# Mutating a nanobody against a DUF1844 domain-containing protein

The target was a DUF1844 domain-containing protein from a hydrothermal vent metagenome.

Target sequence: MSTEKTEDTEDLLKDSGSARGVNLGADEGSVDDTLPAPEFTTFIYSLSTTALMQMGEIDNPETNKKDKNYQLAKHTIDLLDMLKEKTKNNLTEEESKLMEGVLYDLRTCYCKIVG

Starting nanobody, numbered sequentially along the chain: QVQLQESGGGLVQAGGSLRLSCAGSGRMSLIYAMAWFRQAPGKEREFVSSIERAKGTTVYRDSVKGRFTIARDNAANAVYLQMNSLKPEDTAVYYCAAANDEFGYSYWGQGTQVTVSS

The two are predicted to dock like this:
């Protein structure tokens, strides 16, 4: 199987223009260049972005395709729902509000599209 | 469906101040961070400052540290950029941007012009 591209993911980051594909708000002064510790809210935002791409609400910059898959989008929303349940009573107030807001907006978006 | 509308740009003399506002509407619960970028004529668009909506963590381009302050109002779905001690090199169109996650900005306003005269 041949490699899909002769160029690395880095070329896609350059082509997408603005800061897509780099750490948001990254400071030029970072000396360690280590990845930040995983954080719950960052993970939730990642999953919500996946659902949005699967619903076609935002473009996938790497493929430049509308890779809509509404069954996968529903699956991703259900994963978030499962995470909300599994983390019940173990979230900060701010994290809990995030989960509620994310699920509300994703479900509303899904229902309008598939509805 | 996230829309961003900038305001507050204008003409100001060097050493002066301006405050930019960006109002967001739509699915704002899905927005991880908001930011300001700027683009001067003939130059590439460059990052100015960002703020995470949940944690409030801010980042600034080195050349604006100490002069510019980004602030958020999550209840109003807004961010602001207070720009003090303005210099002619700050002249640019300033764009509000928003990101769904830590990997890039997906939503952009139309921009507001800031002109700093010597």

All structures and binding effects described here were computed, and none was tested by experiment.

## Design 1: Glu102Trp

The binder's Glu102, in CDR3, lay against target Thr42 and was replaced with tryptophan. For the Glu102Trp variant, the predicted affinity declined sharply from that of the starting design.

No reliable binding pose emerged. The bulky indole may have been hard to accommodate, or the lost negative charge may have mattered. The starting design remained the running best.

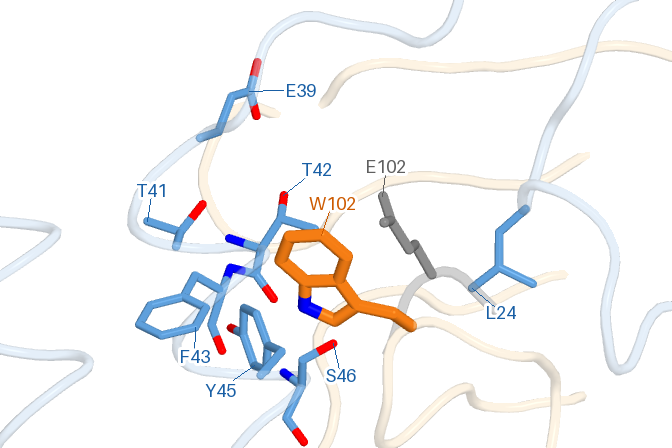
Glu102Trp overlaid on the earlier pose, with the old side chain in gray, the new one in orange and target residues, including Thr42 and Tyr45, in blue. These views use one predicted model apiece and draw its polar contacts as dashes; the description keeps to bonds found in a majority of the models.

## Design 2: Asp101Val

The neighboring CDR3 residue, Asp101, touched target Thr49 and was changed to valine. Frankly, the Asp101Val mutant looked like a large step backward in the predictions.

The nanobody could no longer be placed on the target with confidence. Valine's side chain cannot accept hydrogen bonds, so the mutation may have removed polar interactions that supported the loop or suited its surroundings.

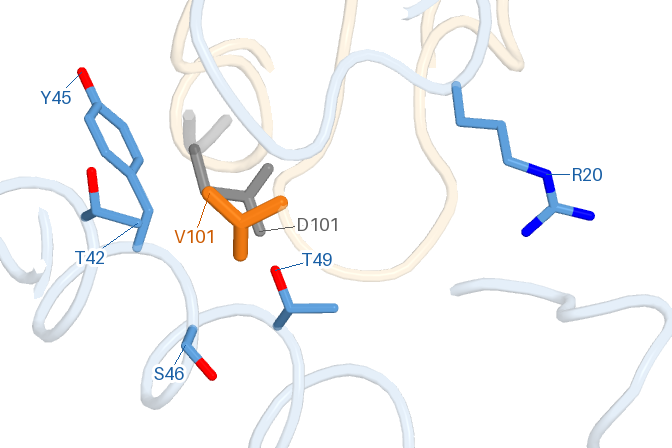
Asp101Val, shown with target Arg20, Thr42, Tyr45, Ser46 and Thr49.

## Design 3: Leu30Phe

Leu30, in CDR1, nestled among the target's helical residues Leu52, Val102, Asp105 and Leu106. It was mutated to phenylalanine. Computed against the running best, Leu30Phe came out negative for binding.

The variant's pose was uncertain. Phenylalanine is hydrophobic like leucine, which suggested a problem of shape: a larger, rigid ring probably fitted this mostly nonpolar pocket less well.

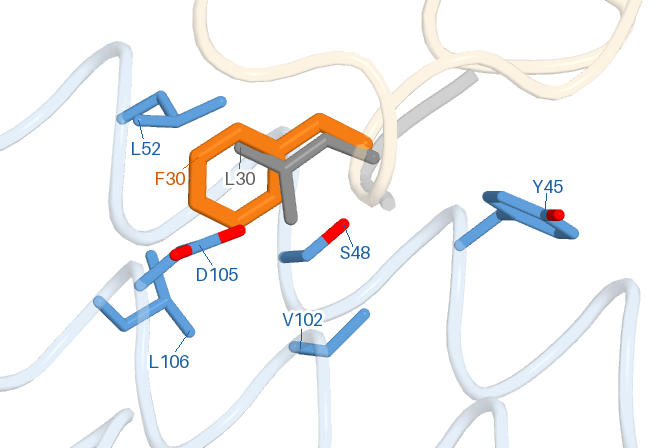
Leu30Phe among target Leu52, Val102, Asp105 and Leu106.

## Design 4: Leu30Val

The same leucine, still in contact with target Leu52, Val102, Asp105 and Leu106, was next shortened to valine. The binder bearing Leu30Val was predicted to underperform the running best by a wide margin.

Again there was no dependable pose. Valine branches close to the backbone and probably could not reach as deeply into the pocket. With both a larger and a smaller side chain disfavored, the site appeared to select for fit as well as hydrophobicity.

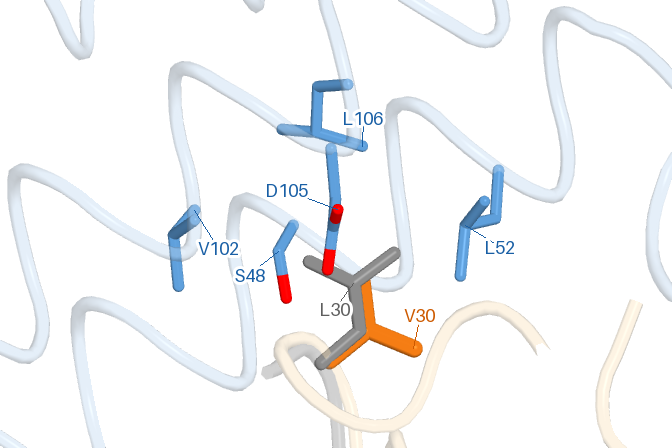
Leu30Val superimposed on the earlier pose, with target Ser48, Leu52, Val102, Asp105 and Leu106.

## Design 5: Asn100His

Asn100, in CDR3, rested against target Thr49 and was exchanged for histidine. The modeled outcome of Asn100His for engagement of the target was an improvement.

His100 made a backbone hydrogen bond to target Thr49 and reached target Leu52 and Ile58. The pose shifted, and the binder's Tyr105 gained a hydrogen bond to the backbone of target Leu24. Histidine remains polar but offers a broader face than asparagine, which plausibly suited a patch where a threonine borders hydrophobic residues. Asn100His was carried forward.

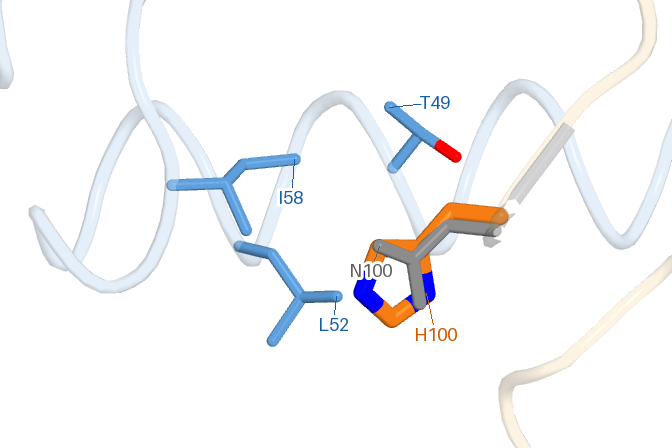
Asn100His beside target Thr49, Leu52 and Ile58.

## Design 6: Glu102Tyr

In the new running best, the binder's Glu102 still contacted target Thr42, and this time it became tyrosine. The expected effect of Glu102Tyr on affinity was strongly detrimental.

The complex could not be modeled convincingly. Tyrosine and tryptophan both add aromatic bulk and remove a charge, so the two results suggested a preference for a slimmer or acidic side chain without separating those explanations.

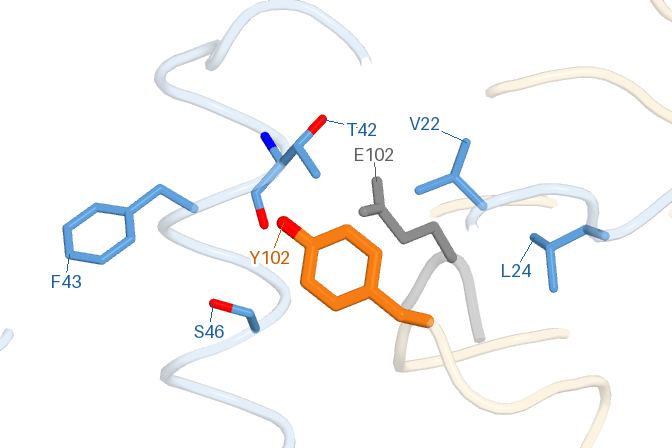
Glu102Tyr placed on the earlier pose, near target Leu24, Thr42, Phe43 and Ser46.

## Design 7: Phe103Glu

Phe103, in CDR3, only grazed target Leu24 in the running best. It was replaced with glutamate. For the Phe103Glu variant, the predicted affinity improved.

Glu103 made similarly marginal contact with target Leu24. The binder repositioned, its Glu102 gaining contact with target Gly21 while its Ala99 lost its packing against target Leu24. The contacts at position 103 did not explain the gain, although a charged residue may have suited a site where a ring found little to pack against. Phe103Glu joined Asn100His in the running best.

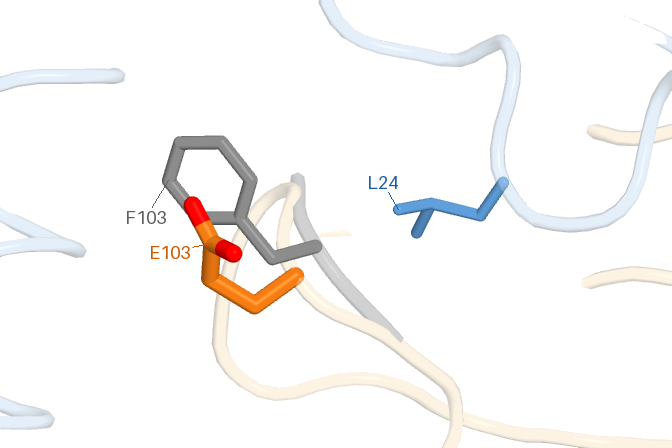
Phe103Glu and target Leu24, with the previous binder overlaid on the new pose.

## Design 8: Tyr32Val

Tyr32, in CDR1, hydrogen-bonded to the backbone of target Gly21 and lay against target Gly21, Leu24 and Tyr45. It was mutated to valine. In the modeling, the Tyr32Val mutant looked like a major setback.

No trustworthy bound arrangement was found. Valine lacks the ring, the reach and the hydroxyl of tyrosine, so it probably could not maintain those interactions.

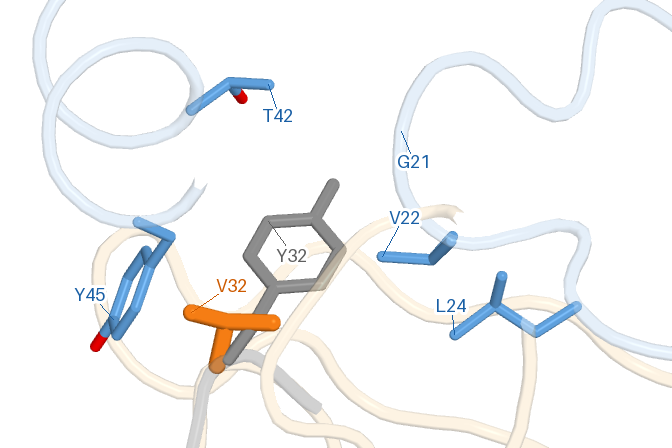
Tyr32Val superimposed on the earlier pose, with target Gly21, Leu24 and Tyr45.

## Design 9: Ala99Ile

Ala99, near the start of CDR3, by now only brushed target Leu24. It was enlarged to isoleucine. Compared with the running best, Ala99Ile was computed to be strongly negative for binding.

The variant had no well-defined pose. So faint a contact did not account for the loss, but a branched side chain may have crowded the base of the loop. Little contact with the target need not mean spare room.

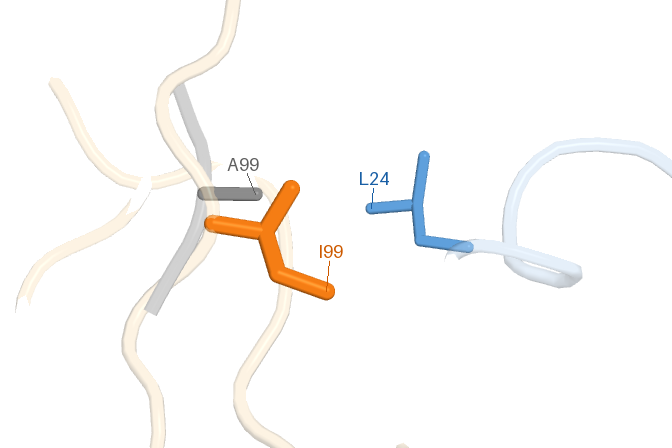
Ala99Ile overlaid on the earlier pose beside target Leu24.

## Design 10: Arg27Tyr

Arg27, in CDR1, lay along target Asp105 and Cys109 and was changed to tyrosine. The binder bearing Arg27Tyr outperformed the running best in predicted binding.

Tyr27 kept both contacts and added target Thr108. Elsewhere, binder Ser29 gained packing against target Asp105, and binder Glu102 lost contact with target Gly21. The arginine's salt bridge to target Glu57, present in the starting design, had already disappeared, so its charge was perhaps dispensable and a flat ring better able to cover the helix. Arg27Tyr was kept alongside Asn100His and Phe103Glu.

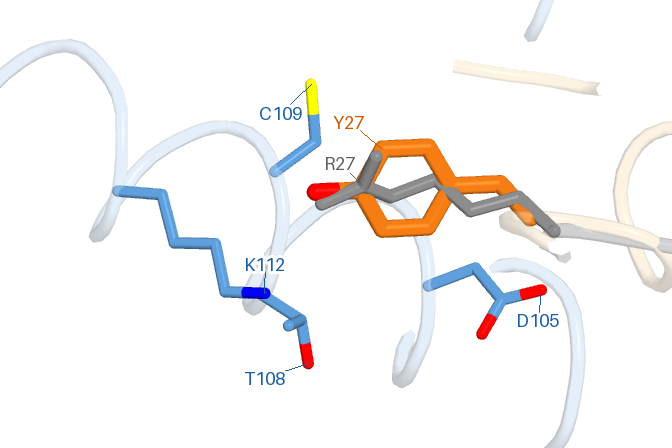
Arg27Tyr with target Asp105, Thr108, Cys109 and Lys112.

## Design 11: Ser29Ala

Ser29, in CDR1, touched target Gly101 and Asp105, and hydrogen-bonded to that aspartate through both backbone and side chain. Mutation to alanine removed its hydroxyl. For engagement of the target, the predicted outcome of Ser29Ala was essentially no change.

Despite a shift in pose, Ala29 retained the packing and the backbone hydrogen bond. The hydroxyl's bond therefore seemed to add little, as can happen when water competes for the same partners. The running best kept serine.

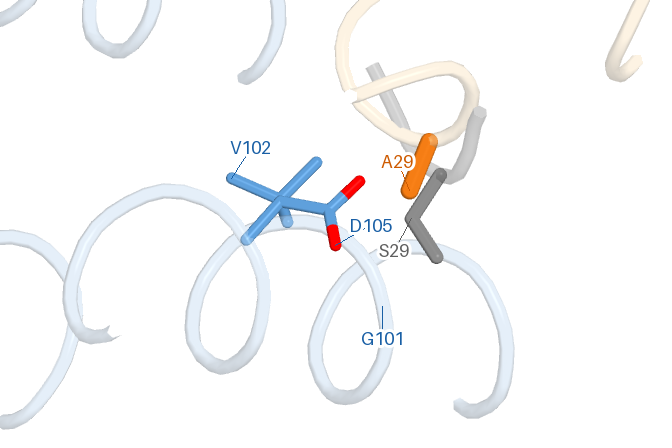
Ser29Ala next to target Gly101, Val102 and Asp105.

## Design 12: Tyr105Arg

The binder's Tyr105, in CDR3, no longer made any consistent contact with the target. It was replaced with arginine. The computed effect of Tyr105Arg on affinity was severely detrimental.

The binder could not be positioned reliably, and direct contacts offered no explanation. The tyrosine may have supported CDR3 from within the nanobody, or the added positive charge may have been unfavorable.

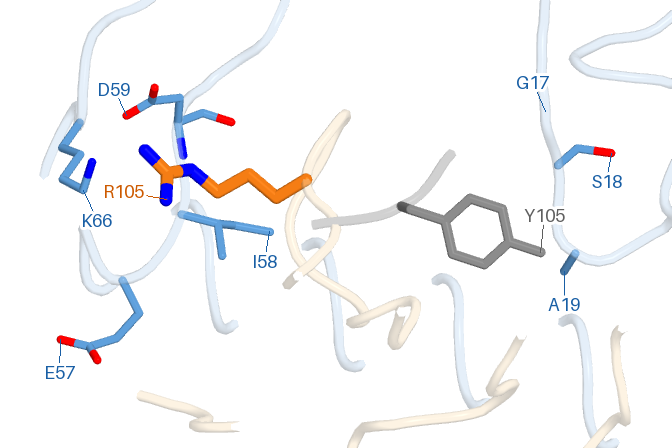
Tyr105Arg placed on the earlier pose, with target Ser18, Glu57, Ile58, Asp59 and Lys66.

## Design 13: Ser50Leu

Ser50, in CDR2, made only glancing contact with target Gly21 and was mutated to leucine. For the Ser50Leu variant, the predicted affinity held about steady.

Leu50 found no lasting partner on the target. The position seemed peripheral enough to tolerate extra hydrophobic bulk without profiting from it, and the mutation was not carried forward.

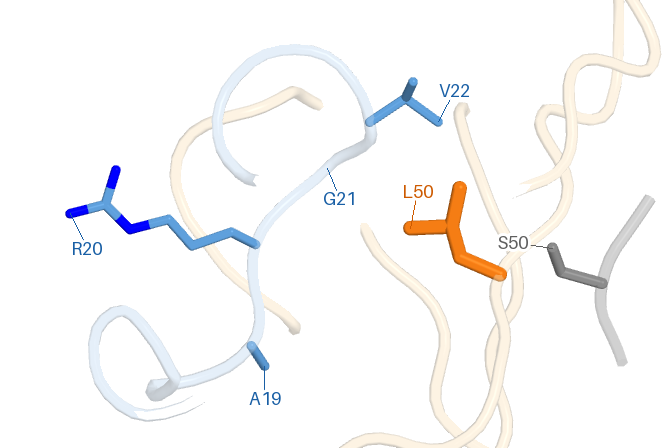
Ser50Leu with target Ala19, Arg20, Gly21 and Val22.

## Design 14: Tyr105Asn

The binder's Tyr105, still without a stable target contact, was changed to the smaller, neutral asparagine. Frankly, the Tyr105Asn mutant looked like a large step backward for predicted binding.

Its pose, too, was unresolved. Positive charge could not explain the results for both arginine and asparagine. The likelier common cause was loss of the tyrosine, whose ring may have helped hold CDR3 in shape.

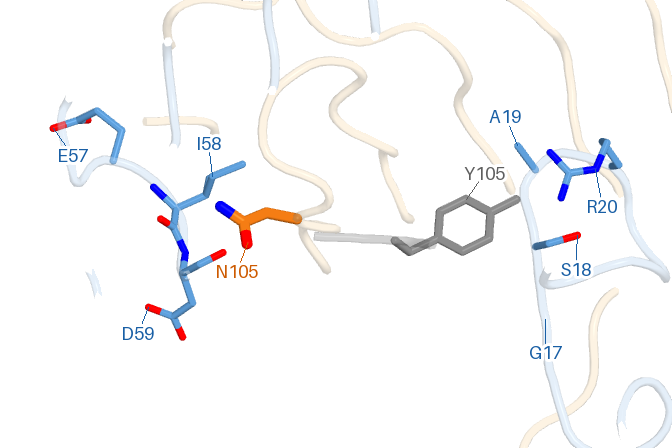
Tyr105Asn overlaid on the earlier pose, with target Ser18, Arg20, Glu57 and Ile58.

## Design 15: Tyr32Trp

In the running best, the binder's Tyr32 now leaned only on target Tyr45. It was enlarged to tryptophan. Computed against the running best, Tyr32Trp was roughly flat for binding.

Trp32 preserved that contact, although the pose moved and binder Glu102 parted from target Thr42. Set beside the valine result, this suggested that an aromatic surface mattered more here than the hydroxyl. Tyrosine was retained.

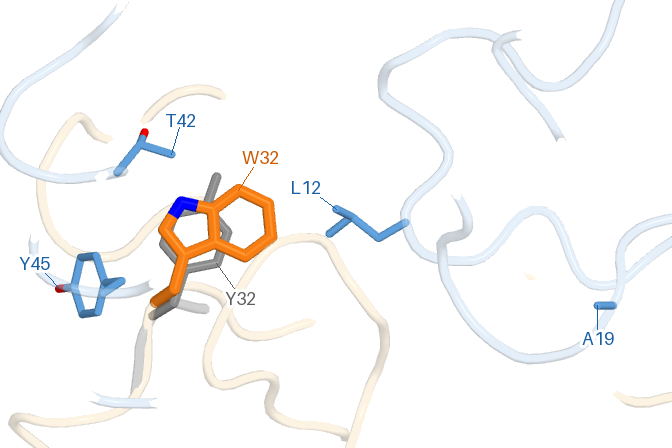
Tyr32Trp with target Leu12, Ala19, Thr42 and Tyr45.

## Design 16: Gly104Pro

Gly104, in CDR3, lightly touched target Leu24 and was replaced with proline. The binder bearing Gly104Pro was predicted to underperform the running best.

Pro104 had no persistent target contact. The pose changed, separating binder His100 from target Thr49 and binder Glu102 from target Thr42. Glycine permits backbone angles that proline forbids, so the mutation probably reshaped the loop and displaced its contacting residues. Glycine stayed.

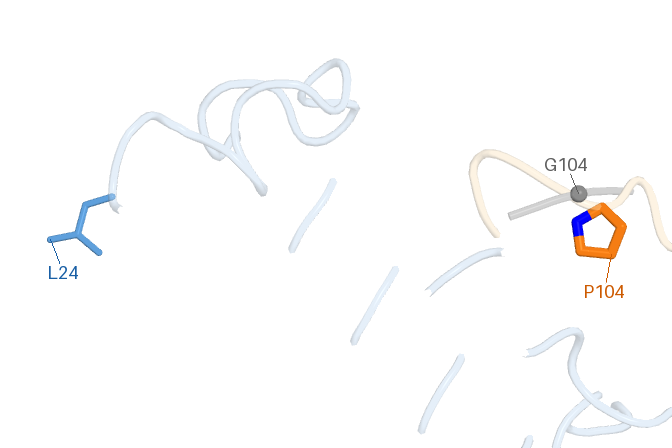
Gly104Pro shown with target Leu24.

## The final design and what this target favored

The best design overall was Design 10, which combined Arg27Tyr, Asn100His and Phe103Glu. It was predicted to bind far better than the starting nanobody, and its interface was modeled with confidence.

Final sequence: QVQLQESGGGLVQAGGSLRLSCAGSGYMSLIYAMAWFRQAPGKEREFVSSIERAKGTTVYRDSVKGRFTIARDNAANAVYLQMNSLKPEDTAVYYCAAAHDEEGYSYWGQGTQVTVSS

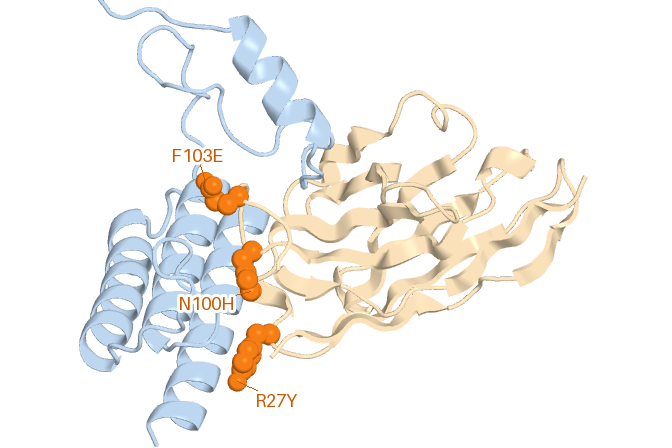
The whole final complex, with the target in pale blue, the binder in pale orange and the side chains from Arg27Tyr, Asn100His and Phe103Glu as orange spheres.

In CDR1, the predictions favored a close fit to the target's helices. Leucine suited binder position 30, in the pocket formed by target Leu52, Val102, Asp105 and Leu106. Tyrosine at position 27 covered target Asp105, Thr108 and Cys109. Position 29 accepted serine or alanine, its backbone bonding to target Asp105, and position 32 accepted tyrosine or tryptophan against target Tyr45. In CDR2, Lys55 added a backbone hydrogen bond to target Glu94, though it was never varied.

In CDR3, the predictions favored histidine at position 100, against target Thr49, Leu52 and Ile58, followed by an acidic stretch. Binder Asp101 touched target Thr49, while binder Glu102 met target Thr42 and, in the final model, formed a salt bridge with target Arg20. Glutamate was preferred to phenylalanine at position 103 despite making little contact.

The predictions argued against resizing the binder's Leu30, shrinking Tyr32 to valine, or trading Asp101 for valine and Glu102 for an aromatic residue. They also favored leaving its Ala99, Gly104 and Tyr105 alone, since these residues scarcely met the target but probably shaped the loop that did.